Biochemist: This site on SdhE, an FAD assembly factor from unclassified Gammaproteobacteria, mixes exposed hydrophobic side chains with charged ones. How does an antibody Fv cover the greasy surface without stranding the charges away from water?

The target is: MEISRVIWKCRKGIREIDILLSRYTEKIYPTLDKKQQDIYVEFIDLDTYEILDMLVNNKSCDKKYQKIVEALKSFN

The starting Fv is: VH: QVQLVQSGAEVKKPGASVKVSCKAFGYTSTRYTIHWVRQAPGQGLEWVGWIFWDAGITNYAQKFQGRVTMTRDTSISTAYMELSRLRSDDTAVYYCARRDASDGEEQIWGQGTMVTVSS VL: DIQMTQSPSSVSASVGDRVTIACRASESSSYYFNWYQQRPGKAPQLLIYADSKLASGVPSRFSGSGSGTDFTLTINSLQPEDFATYYCQQHSIFSTTFGGGTKLEIK

Here is the predicted structure of the unmutated complex.
């Protein structure tokens, strides 16, 4: 998926999440292979509160998202 | 106009718990966070954590992990912070602050609650 | 954890002076930087958000600048009401860290 479309999807409606996701997408998404990009887009399309809970409360997530969650938690 | 009113001052012994309330008046927004920030006498500001109002999702500063619990009761527009196993260096003014989830400019602060921990 | 180093810890100045307060984060933030003013016995008030944007009702003599790890608050032409304590803040969904504060006193 074209990066500009993915950045637009980062508008989840919580400013702190929107900025984290958009900055991660700008820097990291172009470095991902096609399979990784597809999984990342799927992750971004999850419910905003599910994403928040995974990032800040260590909520259990589908195994395919574990690396994305770890990468977002450590992103600077 | 939104106003946050906090519960009154508390005096506690070491080892006890305290629960501070933060009630919103004039509430009109649906999506916001409540932050808790403390300030020891003559010291700077220290973030304790936040609770996201709609979902009850919480995030605590590492220092307070395992000792703090943040909750809210939507039926009475009130947020709570409970701090357990109190010690003398927990003596501080505890502030609640509301932040709109989509507008980083909007912030409303409570008046603060003094919690004194002494033997 | 991100550490915030704020300097100076206090400054003495006169009405009409220009004051600059510095803040350094131990790591680059993935989010943004705020500045607060606190008068004695009062809750903090937001001055600058998102690195450099003035909060509503804040006079234009206040300005914020910087990026990455280094940020400054500048107050031009100090007024009597500006004598207070100032805090920087780094903010993300994972953590929030305040600087140690700068007490601005009348000379």
């Amino acid at each position: 998926m074209e990066i500009s479309r993915v950045i637009w999807k980062c508008r989840k409606g919580i400013r702190e999440i929107d900025i984290l996701l958009s900055r991660y997408t700008e820097k990291i998404y172009p470095t991902l292979d096609k399979k990784q990009q597809d999984i990342y887009v799927e992750f971004i399309d999850l419910d905003t509160y599910e994403i928040l809970d995974m990032l800040v409360n260590n909520k259990s997530c589908d195994k395919k998202y574990q690396k994305i969650v770890e990468a977002l938690k450590s992103f600077n | 106009q939104v106003q946050l009113v906090q519960s009154g001052a508390e005096v506690k012994k070491p080892g006890a718990s305290v629960k501070v309330s933060c009630k919103a008046f004039g509430y009109t927004s649906t999506r916001y966070t409540i932050h808790w920030v403390r300030q020891a006498p003559g010291q700077g500001l220290e973030w304790v954590g936040w609770i996201f109002w709609d979902a009850g999702i919480t995030n605590y500063a590492q220092k307070f992990q395992g000792r703090v619990t943040m909750t809210r009761d939507t039926s009475i527009s009130t947020a709570y912070m409970e701090l357990s196993r109190l010690r003398s260096d927990d003596t501080a003014v505890y502030y609640c602050a509301r932040r709109d989830a989509s507008d980083g400019e909007e912030q409303i602060w409570g008046q603060g609650t003094m919690v004194t921990v002494s033997s | 954890d991100i550490q915030m180093t704020q300097s100076p810890s206090s400054v003495s100045a006169s009405v009409g002076d220009r004051v600059t307060i510095a803040c350094r984060a131990s790591e680059s933030s993935s989010y943004y930087f705020n500045w607060y003013q606190q008068r004695p016995g009062k809750a903090p008030q937001l001055l600058i958000y998102a690195d450099s944007k003035l909060a509503s009702g804040v006079p234009s003599r206040f300005s914020g600048s910087g990026s990455g790890t280094d940020f400054t608050l500048t107050i031009n032409s100090l007024q009597p009401e500006d004598f207070a304590t100032y805090y920087c803040q780094q903010h993300s969904i994972f953590s929030t860290t305040f600087g140690g504060g700068t007490k601005l006193e009348i000379k």

Structural biologist: All the structures and binding outcomes here are computed, and none comes from an experiment. Numbering runs sequentially along each chain. Antibody residues carry the label heavy or light, and the rest are the target's. Initially, heavy CDR2 lies over Tyr49, Leu52 and Val56, heavy CDR3 meets Arg15, and the light chain covers Glu16, Ile19, Leu20 and Leu55.

Biochemist: What does the first trial, heavy A101V in CDR3, do?

Structural biologist: It is expected to help. Heavy Ala101 makes a backbone-to-backbone hydrogen bond with Arg15. Valine keeps it and also reaches Ile14, probably burying more nonpolar surface. The substitution enters the parent sequence, on which the next trial builds.

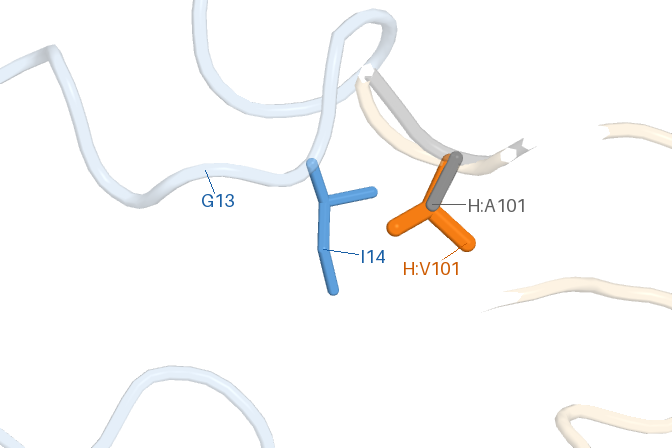
Heavy A101V beside target Gly13 and Ile14, with the old side chain gray, the new one orange and target residues blue. Throughout, dashed lines are the polar contacts of just the one model drawn; the text goes by what most predictions agree on, which may be fewer bonds.

Biochemist: And heavy F52V, in CDR2?

Structural biologist: That comes out ahead in the prediction and is kept. Phenylalanine rests against Ile14 and Leu52, whereas valine meets Tyr49. Hydrogen bonds shift too: Glu16 exchanges light His91 for heavy Thr33, and heavy Val101 loses its bond to Arg15. The smaller residue may let the loops settle differently.

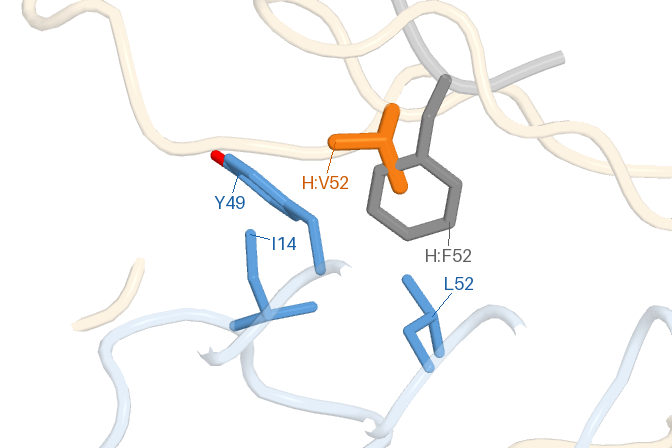
Heavy F52V with target Ile14, Tyr49 and Leu52.

Biochemist: What about heavy R31S/W50Q with light S30H?

Structural biologist: It falls far behind in the prediction. In the parent sequence, heavy Arg31 bonds to the Lys12 backbone, heavy Trp50 covers Leu52 and Val56, and light Ser30 contacts Arg23, Phe75 and Asn76. The variant cannot be placed reliably. Putting polar glutamine over hydrophobic residues is a plausible cost, but no substitution is isolated.

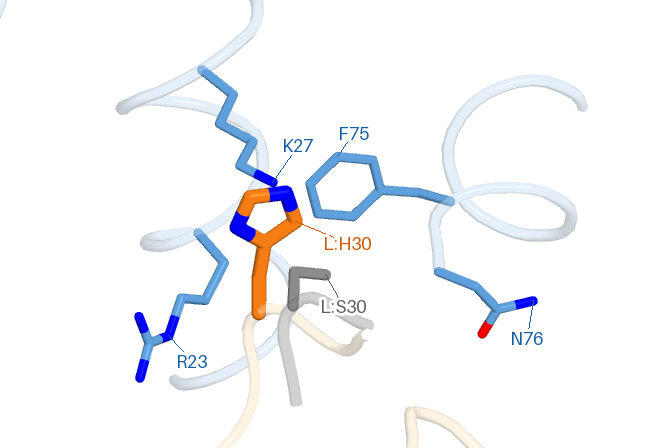
Light S30H, with the variant laid onto the earlier pose, near target Arg23, Phe75 and Asn76.

Biochemist: How does light Y31E, in CDR1, fare?

Structural biologist: It is expected to hurt. The tyrosine only grazes Arg23, Phe75 and Asn76. Glutamate bonds to Arg23 through its backbone but forms no salt bridge, and heavy Val101 loses Ile14. The added charge seems to earn little.

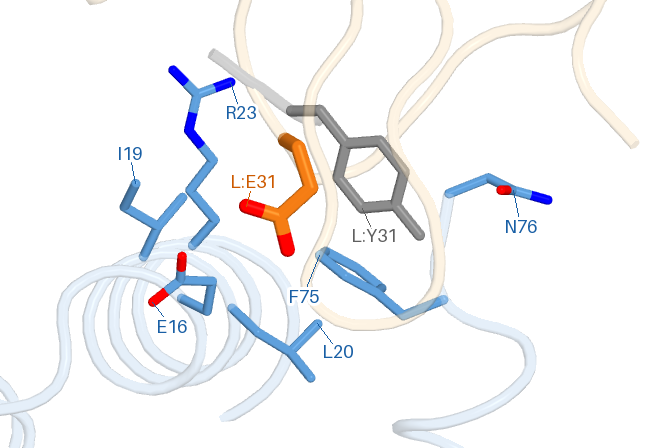
Light Y31E among target Glu16, Ile19, Arg23 and Phe75.

Biochemist: And heavy I57F in CDR2?

Structural biologist: The prediction puts it behind. Phenylalanine keeps isoleucine's contacts with Tyr49, Leu52 and Asp53 and adds Val56, but heavy Trp50 and light Phe94 both lose Val56. The ring may be displacing its neighbours.

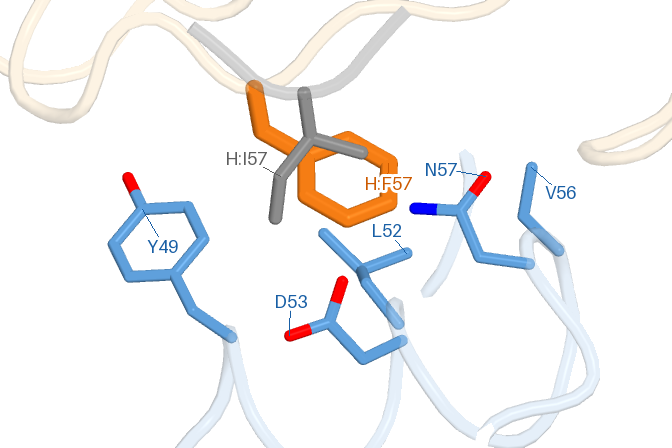
Heavy I57F with target Tyr49, Leu52, Asp53 and Val56.

Biochemist: What happens with heavy W50L/R99K?

Structural biologist: This pair is expected to hurt badly. It replaces the ring over Leu52 and Val56 and the CDR3 arginine that forms a salt bridge with Glu16, and no dependable arrangement emerges. Leucine offers less surface and lysine lacks arginine's forked hydrogen-bonding group, so either could be responsible.

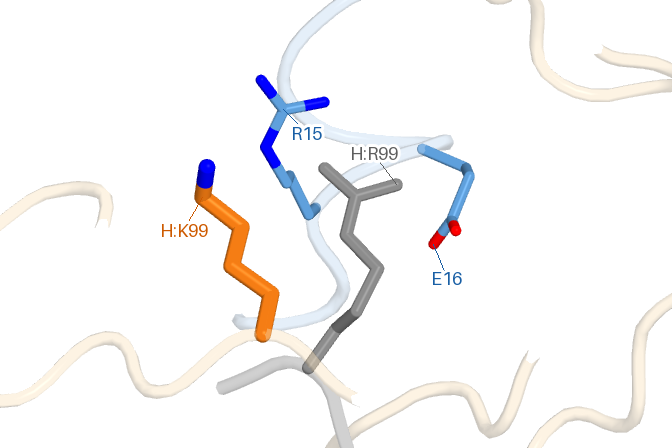
Heavy R99K near target Arg15 and Glu16.

Biochemist: How about heavy D54E/V101H/G104W?

Structural biologist: Together they come out ahead, and all join the parent sequence. Heavy Glu54 keeps aspartate's hydrogen bond to Tyr49. Heavy His101 retains Ile14, reaches Tyr49 and restores the backbone bond with Arg15. Heavy Trp104 trades glycine's backbone bond to Arg15 for contact with Arg15, Glu16 and Ile19. Broader coverage probably explains the gain, though the credit cannot be divided.

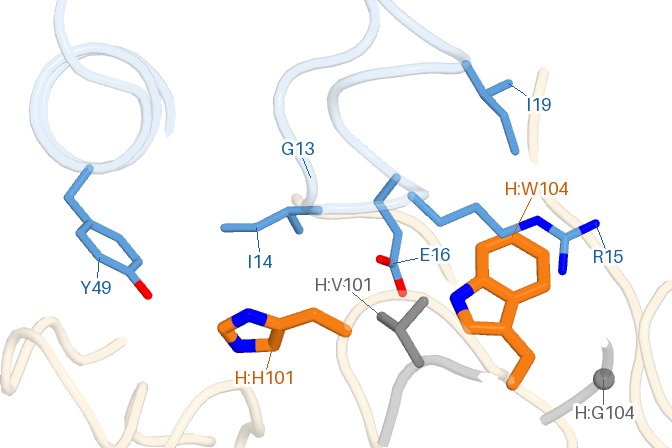
Heavy V101H/G104W, with the old binder laid onto the new pose, near target Ile14, Arg15, Glu16, Ile19 and Tyr49.

Biochemist: And heavy S102T with light Y32F?

Structural biologist: They are expected to help, and both carry forward. Heavy Ser102 hardly reaches the target, while threonine bonds to Arg15 through its backbone. Light Phe32 gives up tyrosine's hydrogen bond to Arg23 but lies against it and still covers Ile19. That hydroxyl appears dispensable, at least in this pairing.

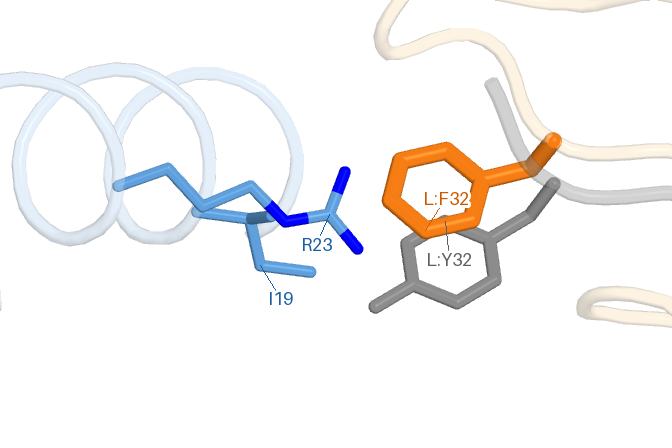
Light Y32F beside target Ile19 and Arg23.

Biochemist: What does heavy W50Y/A55V give?

Structural biologist: It comes out level, so the parent sequence stays. Heavy Tyr50 only skims Leu52 and Val56, which tryptophan covers, and heavy Val55 meets Tyr49 as alanine does. Compared with the glutamine and leucine variants, this suggests that an aromatic ring suits heavy position 50, although each came with other substitutions.

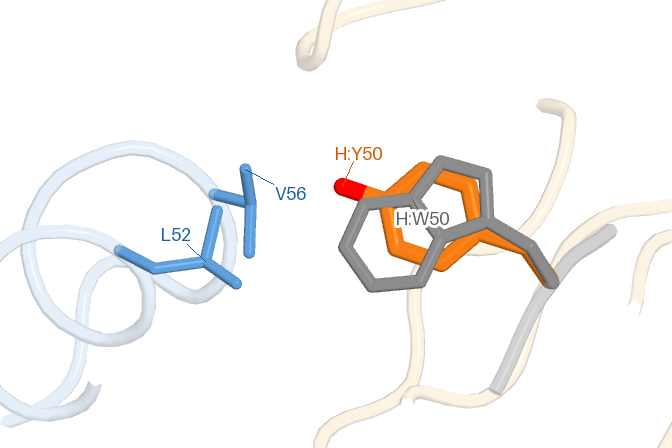
Heavy W50Y beside target Leu52 and Val56.

Biochemist: And heavy A55G with light F94I?

Structural biologist: The prediction leaves that far behind. Heavy Ala55 touches Tyr49, and light Phe94 in CDR3 spans Leu20, Leu55 and Lys73. The variant's placement is too uncertain to assign contacts. Glycine may loosen its loop, or isoleucine may fail to span what the ring does.

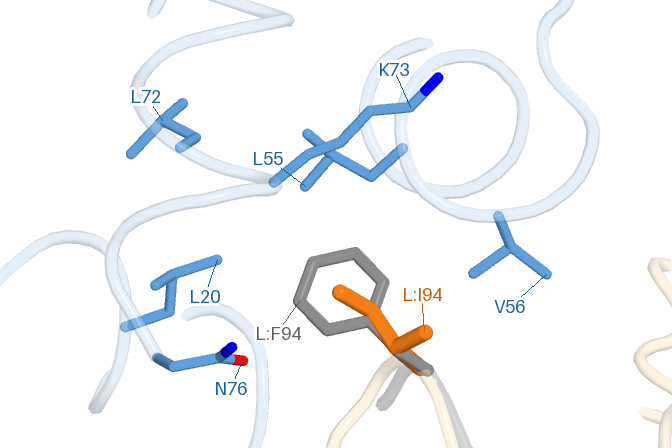
Light F94I among target Leu20, Leu55, Val56 and Lys73.

Biochemist: What about light S30Y?

Structural biologist: No real change is expected, and it is not kept. Serine sits at the fringe of Arg23, Phe75 and Asn76. Tyrosine finds no lasting contact, and light Phe32 loses Arg23, so the extra bulk apparently goes unused.

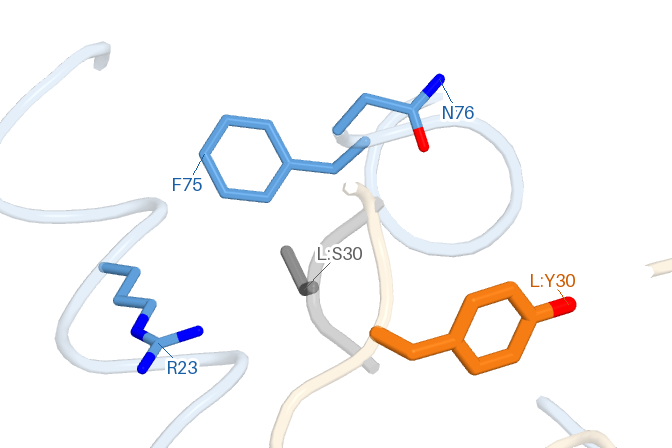
Light S30Y near target Arg23, Phe75 and Asn76.

Biochemist: How does heavy W53L do?

Structural biologist: It comes out behind in the prediction. Neither residue holds a contact with the target, and the small shifts elsewhere do not explain the result. Tryptophan might support the shape of heavy CDR2.

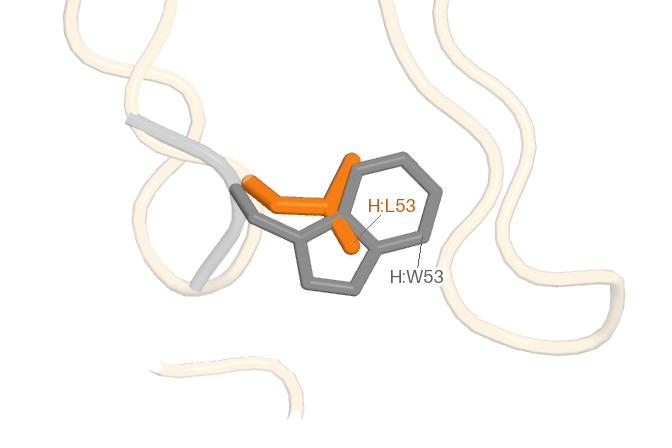
Heavy W53L, with no target residue close enough to draw.

Biochemist: And heavy T33F, in CDR1?

Structural biologist: This substitution is expected to help and enters the parent sequence. Threonine by now has no persistent target contact, whereas phenylalanine reaches Ile14 and Leu52. Its ring probably fills a hydrophobic gap between the target's loop and helix. Heavy His101 also gains a hydrogen bond to Tyr49.

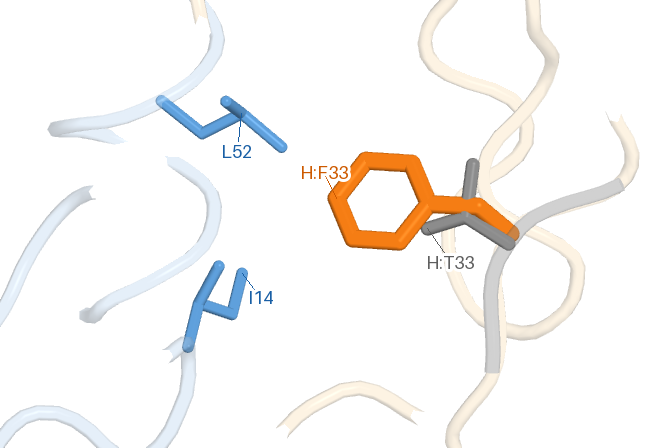
Heavy T33F with target Ile14 and Leu52.

Biochemist: What of heavy H101L with light K53S/S92N?

Structural biologist: The prediction is about even, so none is retained. Heavy Leu101 keeps Ile14 and the Arg15 backbone bond, and meets Tyr49 without histidine's hydrogen bond. Light Ser53 removes a positive charge near Arg15, while light Asn92, like serine, only brushes Glu16. The effects may be small or may cancel.

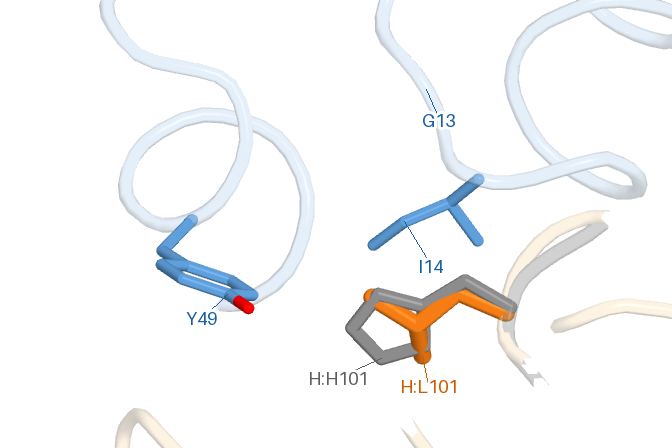
Heavy H101L near target Gly13, Ile14 and Tyr49.

Biochemist: And heavy Q107E with light S30Y?

Structural biologist: That comes out level too, leaving the parent sequence unchanged. Heavy position 107 stays off the target with either residue. Light Tyr30 now settles against Arg23, Phe75 and Asn76, which serine scarcely reaches, but heavy Arg99 loses its salt bridge with Glu16, perhaps offsetting the gain.

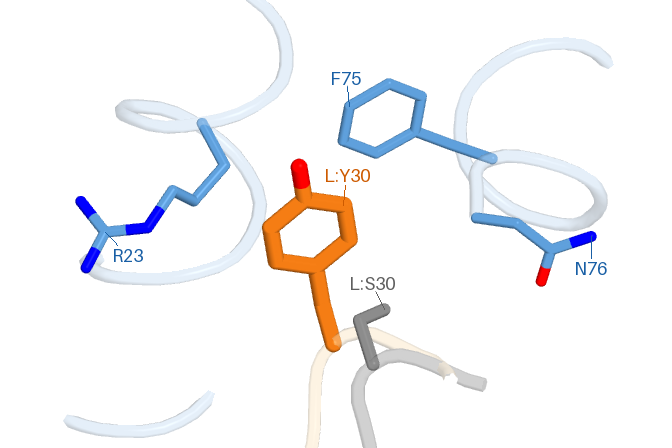
Light S30Y alongside target Arg23, Phe75 and Asn76.

Biochemist: What does heavy I57Y/N59I with light K53E do?

Structural biologist: It is expected to hurt considerably. Heavy Tyr57 keeps Tyr49 and Asp53 but loses Leu52. Heavy Ile59 meets Val56 as asparagine does, and light Glu53 removes the like charge near Arg15 without pairing with it. Heavy Trp50 loses Val56, as with heavy I57F, so a ring at heavy position 57 may again be disruptive, though this trial does not isolate it.

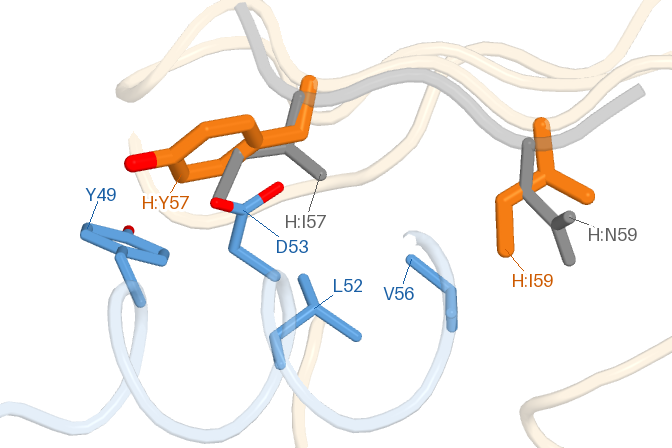
Heavy I57Y/N59I with target Tyr49, Leu52, Asp53 and Val56.

Biochemist: Which design leads overall?

Structural biologist: The one carrying heavy T33F/F52V/D54E/A101H/S102T/G104W and light Y32F. It comes out far ahead of the start in the prediction, with a confidently modelled interface.

Its sequence is: VH: QVQLVQSGAEVKKPGASVKVSCKAFGYTSTRYFIHWVRQAPGQGLEWVGWIVWEAGITNYAQKFQGRVTMTRDTSISTAYMELSRLRSDDTAVYYCARRDHTDWEEQIWGQGTMVTVSS VL: DIQMTQSPSSVSASVGDRVTIACRASESSSYFFNWYQQRPGKAPQLLIYADSKLASGVPSRFSGSGSGTDFTLTINSLQPEDFATYYCQQHSIFSTTFGGGTKLEIK

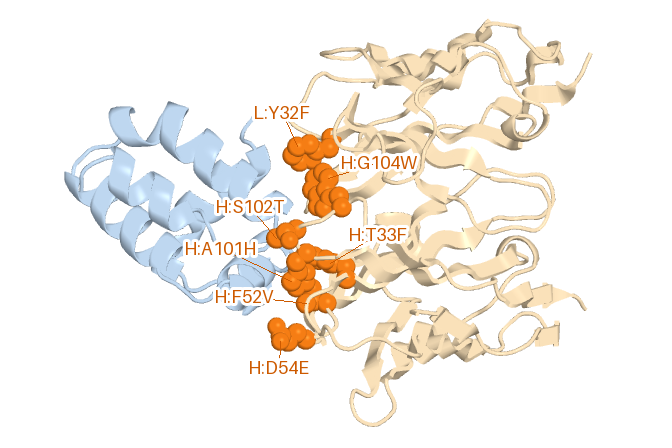
The whole final complex, with the target pale blue, the binder pale orange and side chains that differ from the start as orange spheres.

Biochemist: So what does this target want from a binder?

Structural biologist: The predictions favor well-fitted hydrophobic cover over Ile14, Tyr49, Leu52 and Val56. Single substitutions support phenylalanine at heavy 33, compact branched residues at heavy 52 and 57, and more than alanine at heavy 101. Combined substitutions suggest, less firmly, aromatic rings at heavy 50 and 104, and at light 94 over Leu20 and Leu55. Light Phe32 covers Ile19.

Around that core, the favored design gives polar groups partners. Heavy Arg99 and light His91 engage Glu16, the heavy CDR3 backbone holds Arg15, and heavy Glu54 and His101 bond to Tyr49.

The predictions argue against rings at heavy 57, glutamate at light 31, and trading heavy Trp53 for leucine, even though it makes no steady contact. Removing the ring at heavy 50 or light 94 looks risky. Tyrosine at light 30 brings no expected gain, so added bulk seems most useful where it fills a gap without displacing a neighbour.